Redesigning a minibinder against a protein tyrosine phosphatase

The target was a protein tyrosine phosphatase from Erysipelotrichaceae.

Target sequence: MKKNICFVCHGNICRSPMAEYVFKEMVKKAGLDGYTIVSRATSSEEIGNDMHPGTKRILKAKEIPFARHQATRLMASDVQVYDYFVCMDDANVKNTKRMLNLQDNRVFKLLDITPLKRSIADPWYTGDYETTYTDVNIGCKALLQKLKEEKNTEI

Starting binder sequence: QSLIEQYFEVFKKYKPLLSILKALKEILFYSTGLSEEERKEIIAIIKKLPEILTEIDFEMDDLAKKIMEEAQKKNNQ

The two are predicted to dock like this:
């Protein structure tokens, strides 16, 4: 069964679009298809804006292809579209649950599925896009494994 | 006051605060002359504004939901 994946952060210009493109490339290189992978914001602050230049620089440096991005806010109807809402920090989780009226395990922090069990810092404030990429990459590897295991149990 | 008018009144609170947030971010991003103390002061303000904007976003979300529910009742009658 296909899974529709929605990465979520506050503004949808740094962490969540980074995760979107990192994960798209991972899934492609794993030879998997049929997954829909997007990213969204919890806030209206950046609606319509492209990825932050720092996000683009790290994706280019890691040779991860990406397209023109338009920051987009979660809508209540997204609960019917996406299976997982993969957040970066605790505020993202709280706000996503509120926006979608969800109380289940479809909303979680990316690193909570890893031994790290912590938030991913916002590089807009830290200036450190390399550390954010490293965290996103670790979490996305764990997410890929999770999806592979789910596919195997459905067969 | 209609739900649409209420939505507009809430949006009027949002727009100036967002403009302030964007201006402060531009000052922080493009400035070369700020002291460490001035940078800390700006960052402290920038951290507070998103919380306020988030709650206003939720207020607009609630009003939009009520507007859509009211329209749905009219269509069902």

All structures here were modeled, and every effect on binding is an estimate that has not been tested by experiment.

Round 1. K47R changed a lysine on the binder's second helix that only grazed the target's Tyr125. The variant was predicted to engage the target about as tightly as the starting design, which remained the running best. Arginine grazed the same ring, so exchanging one long, positive side chain for another apparently offered nothing new.

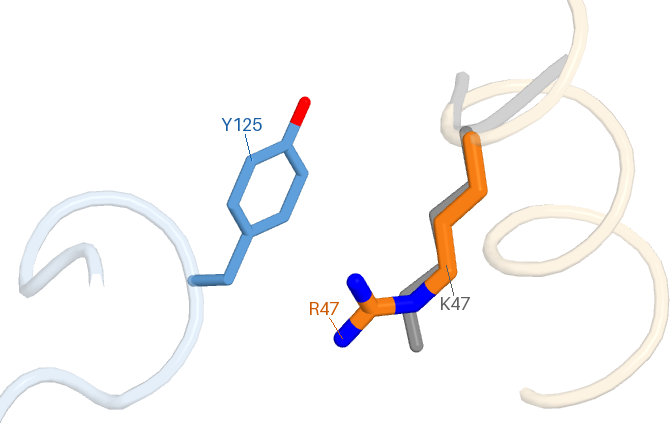
K47R beside the target's Tyr125, with the old side chain gray, the new one orange and target residues blue, as in all the close-ups. Throughout, dashed lines are the polar contacts of just the one model drawn; the text counts only contacts that most of the models share.

Round 2. L21R replaced a leucine on the binder's first helix that brushed the target's Glu45. In the model, it performed like the running best and was not kept. The arginine formed salt bridges with the target's Glu45 and Glu46 and lay against Trp124. The cost of stripping water from those charges may have cancelled the gain.

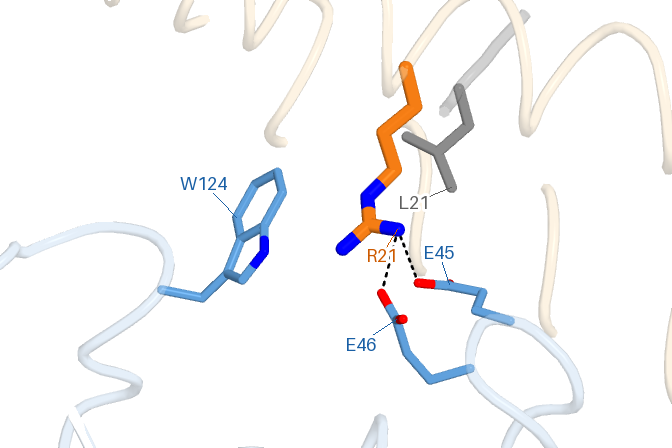
L21R with the target's Glu45, Glu46 and Trp124.

Round 3. L18R+I46E+E55L+D57F changed binder residues across the interface. Leu18 had rested on the target's Glu45, Ile46 on Trp124 and Tyr125, Glu55 had paired with Arg98, and Asp57 had hydrogen-bonded to Ser44 while touching Arg73. The target was predicted to find this a far looser partner, and it was dropped. No reliable binding arrangement emerged. Trading greasy side chains for charges, and the reverse, plausibly mismatched several patches, but no single change could be blamed.

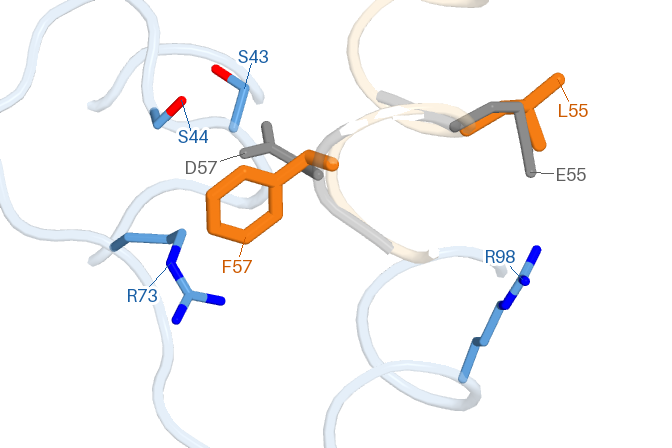
D57F and E55L with the target's Ser43, Ser44, Arg73 and Arg98.

Round 4. F58V shrank the binder's Phe58, which sat against Asn95, Arg98 and Met99 on a target helix. This change alone severely impaired predicted binding and was discarded. The model could no longer place the binder with confidence. The ring was probably an anchor, covering the methionine and the arginine's hydrocarbon stem in a way that short, branched valine could not.

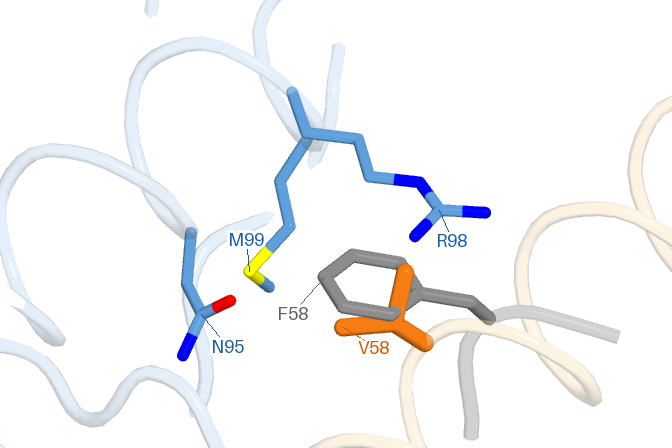
F58V with the target's Asn95, Arg98 and Met99.

Round 5. K25I+I46V+P50D+F58V altered the binder's Lys25 and Ile46, both against the target's Trp124, along with Pro50, lightly touching His10, Glu45 and Tyr125, and Phe58 on its helical patch. Predicted binding was judged far worse, and the running best stood. Again the binder found no dependable position. F58V had done that unaided, so the result said little about its companions.

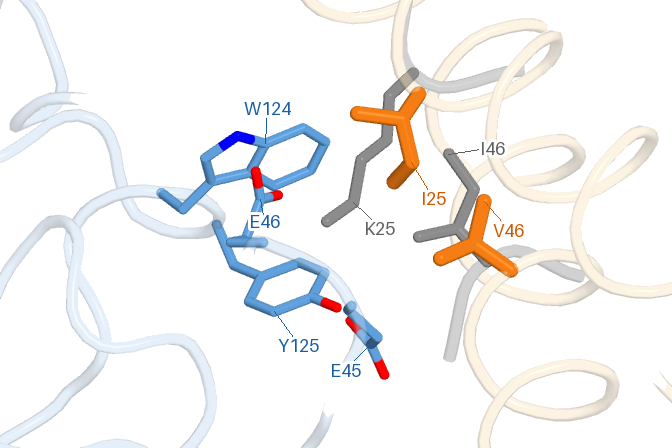
K25I and I46V, overlaid on the earlier design's pose, with the target's Glu45, Glu46, Trp124 and Tyr125.

Round 6. I46V removed a methyl group from the binder's Ile46, which met the target's Trp124 and Tyr125. The binder bearing it was predicted to engage the target more tightly and became the running best. Valine kept the Trp124 contact and gave up Tyr125. A smaller hydrophobic group may have let the helix settle more comfortably, though the contacts alone did not explain the gain.

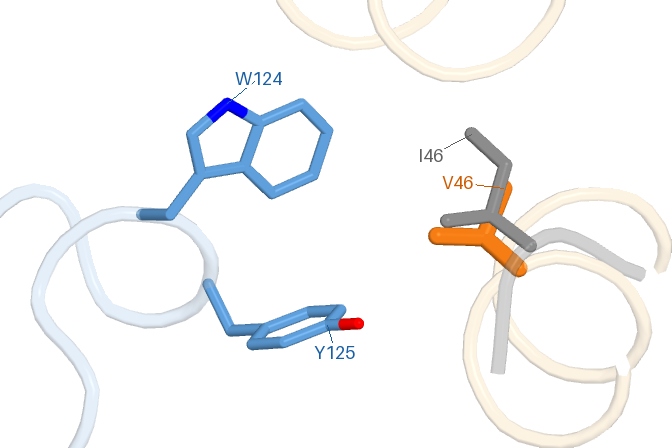
I46V with the target's Trp124 and Tyr125.

Round 7. L18A trimmed the binder's Leu18, which leaned on the target's Glu45. The variant underperformed the running best in the prediction and was set aside. Alanine made no lasting contact. Elsewhere, the binder's Val46 left Trp124 while its Phe29 reached the target's His52 and Tyr129, suggesting that the leucine had helped set how the helices lay on the target.

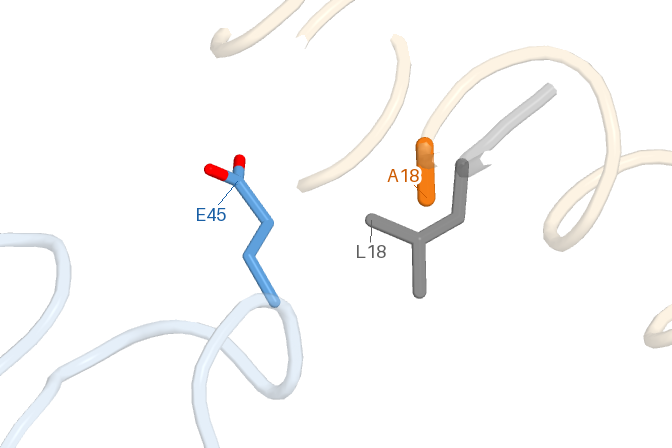
L18A with the target's Glu45.

Round 8. D61S replaced the binder's Asp61, a salt-bridge partner of the target's Arg73. The target was expected to find this a looser partner, so the aspartate stayed. Serine still hydrogen-bonded to Arg73, and the binder's Asp57 took up a salt bridge with it, while Tyr14 slipped off the target's Ser44. A neutral hydroxyl seemed a poor substitute for a carboxylate here.

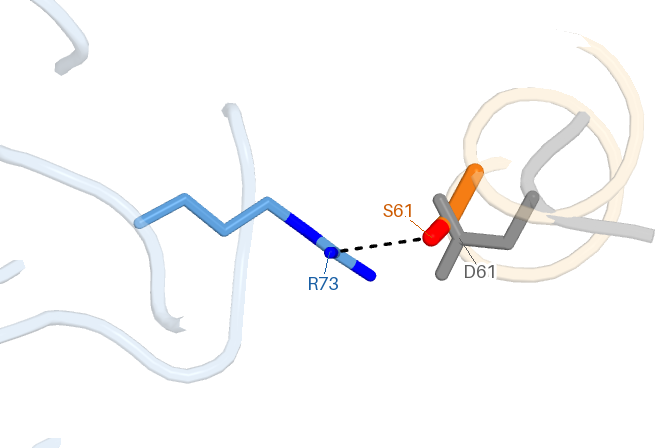
D61S with the target's Arg73.

Round 9. P50E+T54D changed the binder's Pro50, which skimmed the target's His10, Glu45 and Tyr125, and Thr54, which skimmed His10 and Asn95. The pair improved predicted binding and was carried forward. Glu50 lay against His10 and hydrogen-bonded to Tyr125, despite approaching the like-charged Glu45, and Asp54 hydrogen-bonded to His10. The binder's Leu28 and Ile43 gained contact with Trp124 and Tyr125, respectively, as Val46 and Leu53 lost theirs with Trp124 and Glu45. The new hydrogen bonds probably helped, as might removing a proline from a helix, but neither change was tested alone.

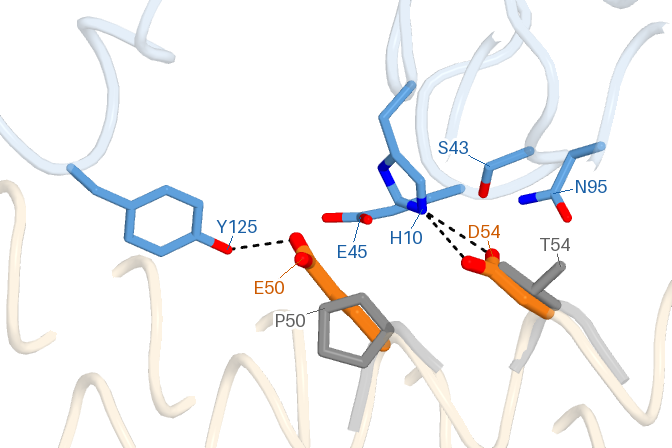
P50E and T54D with the target's His10, Ser43, Glu45, Asn95 and Tyr125.

Round 10. Y14V+F29Y+I43M+D61G changed the binder's Tyr14, Phe29, Ile43 and Asp61, which had met the target's Ser44, His52, Tyr125 and Arg73, respectively. The variant's modeled binding was far worse, and it was not retained. No convincing complex formed. Glycine removed the acid that had mattered in round 8 and may have loosened the helix, although the other changes could have contributed.

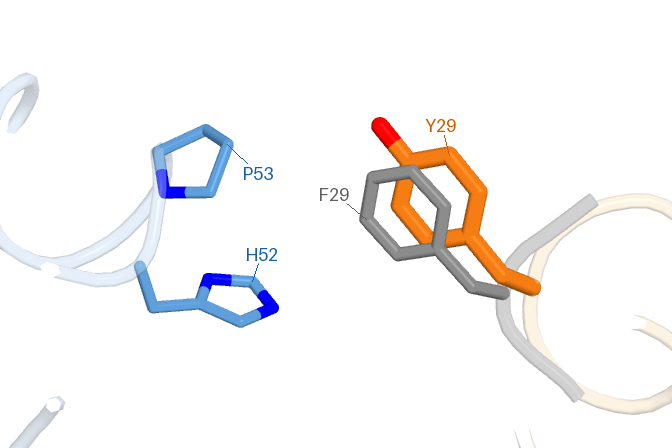
F29Y, overlaid on the earlier design's pose, with the target's His52 and Pro53.

Round 11. K22R+K47E+E50Y+F58D changed the binder's Lys22, just reaching the target's Glu45, Lys47 and Glu50, both at Tyr125, and Phe58, against Asn95, Arg98 and Met99. This binder was predicted to engage the target far less tightly and was dropped. Its placement was too uncertain to read contacts from. Losing the Phe58 ring was the likeliest cause, though not an isolated one.

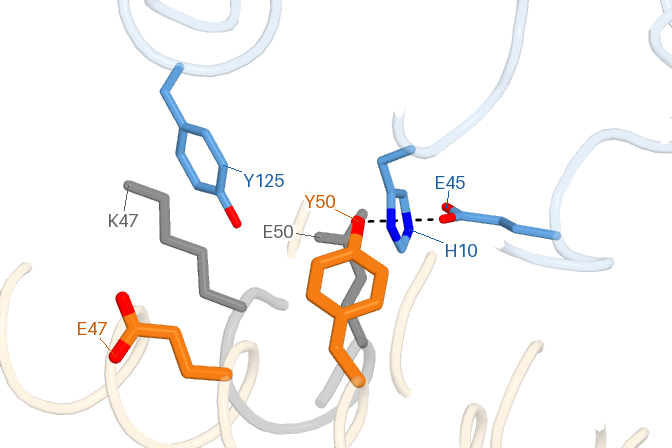
E50Y and K47E with the target's His10, Glu45 and Tyr125.

Round 12. F29M+F58A removed the binder's Phe29 ring from the target's His52 and its Phe58 ring from Asn95, Arg98 and Met99. The modeled variant fell far short of the running best, which stayed. Met29 only brushed Trp124, and Ala58 reached only Arg98. The binder's Asp61 paired with Arg98 in place of Glu55, and Asp57 lost its hydrogen bond to the target's Ser44 backbone. This fitted an anchoring role for Phe58, though F29M may have shared responsibility.

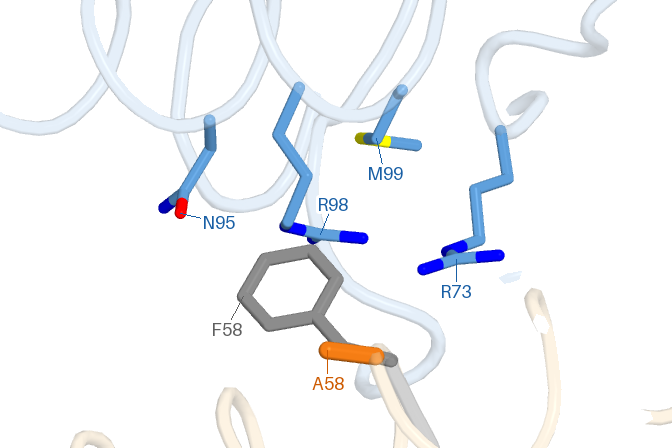
F58A with the target's Arg73, Asn95, Arg98 and Met99.

Round 13. Y14F+D57Q altered the binder's Tyr14, resting on the target's Ser44, and Asp57, which hydrogen-bonded to that serine's side chain and backbone and touched Arg73. The target was predicted to find this an essentially unchanged partner, and it was not adopted. Phe14 hardly reached Ser44, while Gln57 lost the backbone bond but kept the side-chain bond and the Arg73 contact. A neutral polar group apparently sufficed at 57 in this pairing.

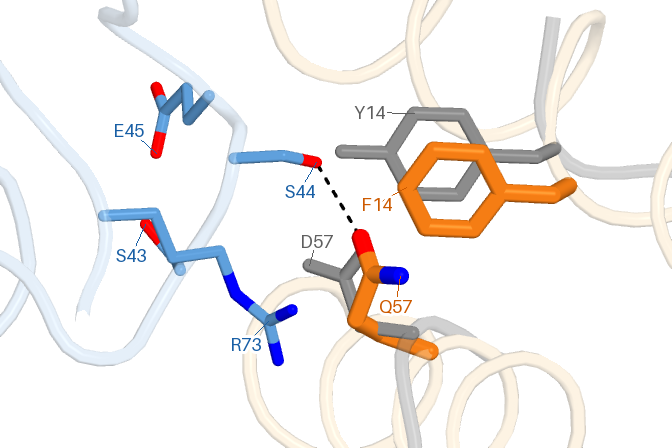
D57Q and Y14F with the target's Ser43, Ser44, Glu45 and Arg73.

Round 14. L28F+F29V+I43E+D61Q changed the binder's Leu28, Phe29, Ile43 and Asp61, partners of the target's Trp124, His52, Tyr125 and Arg73, respectively. The set impaired predicted binding and was left behind. Phe28 spanned Trp124 and Tyr125, Val29 moved to Trp124, and Glu43 stayed on Tyr125. Gln61 touched Arg73 and Met99 without a salt bridge, echoing round 8, though the damage could not be assigned to it alone.

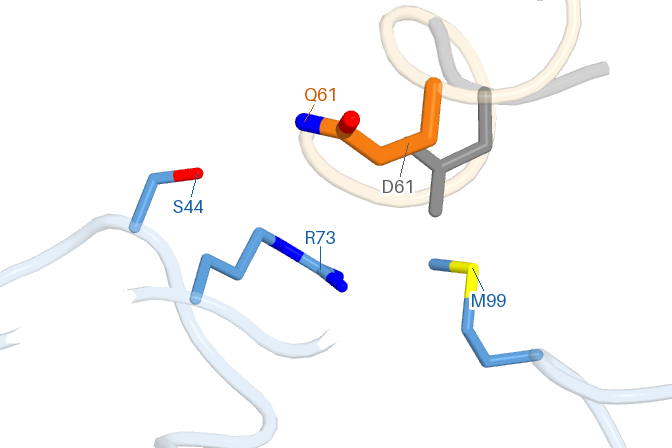
D61Q with the target's Ser44, Arg73 and Met99.

Round 15. D54Q+E55A replaced the binder's Asp54, hydrogen-bonded to the target's His10, and Glu55, paired with Arg98. Computed binding was judged about equivalent, leaving the running best in place. Gln54 instead hydrogen-bonded to the target's Thr42 backbone and touched Ser43. Ala55 lost contact, but the binder's Asp62 took over Arg98, so substitute interactions probably covered both losses.

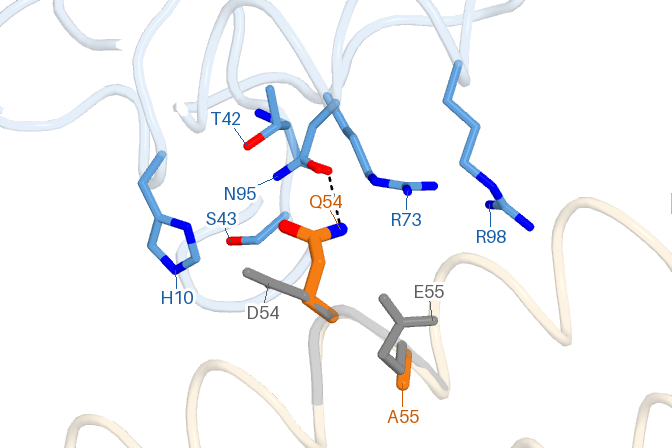
D54Q and E55A with the target's His10, Thr42, Ser43, Arg73, Asn95 and Arg98.

Round 16. L21R+I27Q+I56Y+D57E changed the binder's Leu21, now against the target's Glu45, Ile27 and Ile56, neither in consistent contact, and Asp57, at Ser44 and Arg73. The binder bearing them was predicted to engage the target more tightly and became the running best. Arg21 formed a salt bridge with Glu45 as Leu18 withdrew, while Gln27 and Tyr56 stayed off the target. Glu57 kept the Ser44 hydrogen bonds and added a salt bridge to Arg73, and the binder's Asp62 paired with Arg98. The longer acid was a plausible contributor, particularly as L21R alone had been neutral earlier, but credit belonged to the set.

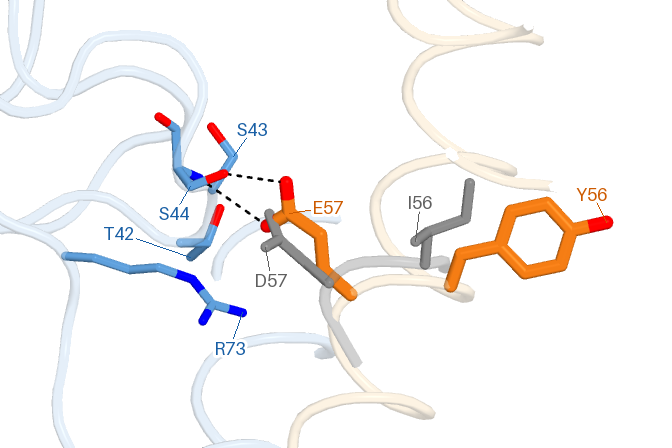
D57E and I56Y with the target's Thr42, Ser43, Ser44 and Arg73.

Round 17. L28V shortened the binder's Leu28, which by then lay across the target's Trp124 and Tyr125. It underperformed the running best in the model and was not kept. Valine lost both contacts. The binder's Arg21 gained a hydrogen bond to Tyr125, Lys25 paired with Glu46 and Leu18 returned to Glu45, but these evidently did not replace leucine's reach to the rings.

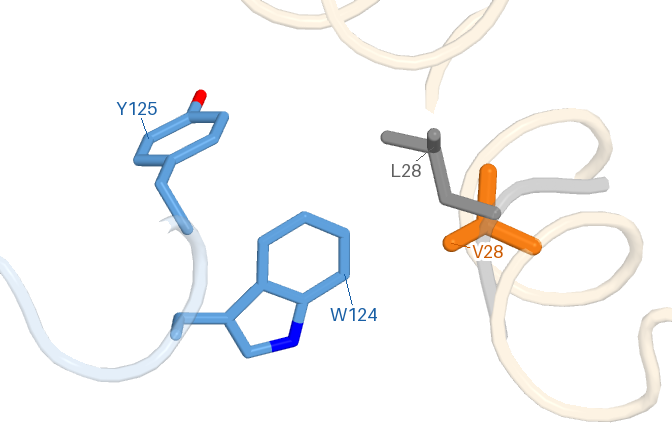
L28V with the target's Trp124 and Tyr125.

The best design overall came from round 16 and carried L21R+I27Q+I46V+P50E+T54D+I56Y+D57E. It had a confidently modeled interface and was predicted to bind far better than the starting design.

Final binder sequence: QSLIEQYFEVFKKYKPLLSIRKALKEQLFYSTGLSEEERKEIIAIVKKLEEILDEYEFEMDDLAKKIMEEAQKKNNQ

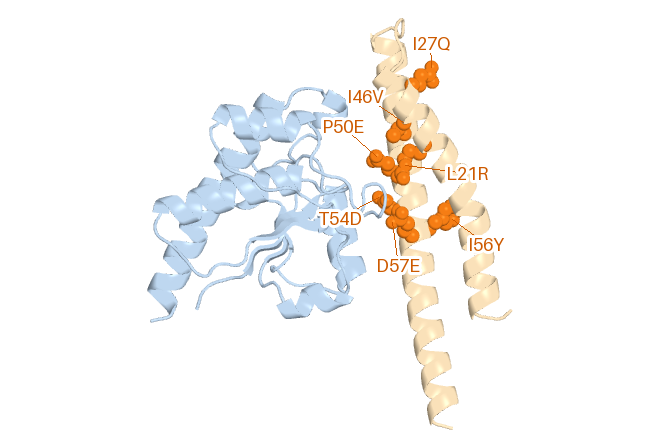
The final complex, with the target pale blue, the binder pale orange and side chains that differ from the start as orange spheres.

The predictions favored hydrophobic contact at two target patches. Against Asn95, Arg98 and Met99, the binder needed the ring of Phe58, and every variant lacking it fared far worse. Around Trp124 and Tyr125, size mattered by position: leucine beat valine at binder position 28, whereas valine beat isoleucine at 46. The binder's Lys25, Ile43 and Lys47 completed that cover.

The favored design also offered acids to the target's polar groups: Glu50 and Asp54 at His10, with Glu50 also bonding to Tyr125, Glu57 at Ser44 and Arg73, Asp61 at Arg73, and Glu55 and Asp62 at Arg98. The charge at 61 looked hardest to replace, while 54, 55 and 57 tolerated neutral residues in the pairs tried. Opposite the target's Glu45 sat the binder's positive Arg21 and Lys25. The models argued against shrinking Phe58, Leu28 or Leu18, against neutralizing Asp61, and against assuming that an extra salt bridge would by itself tighten binding.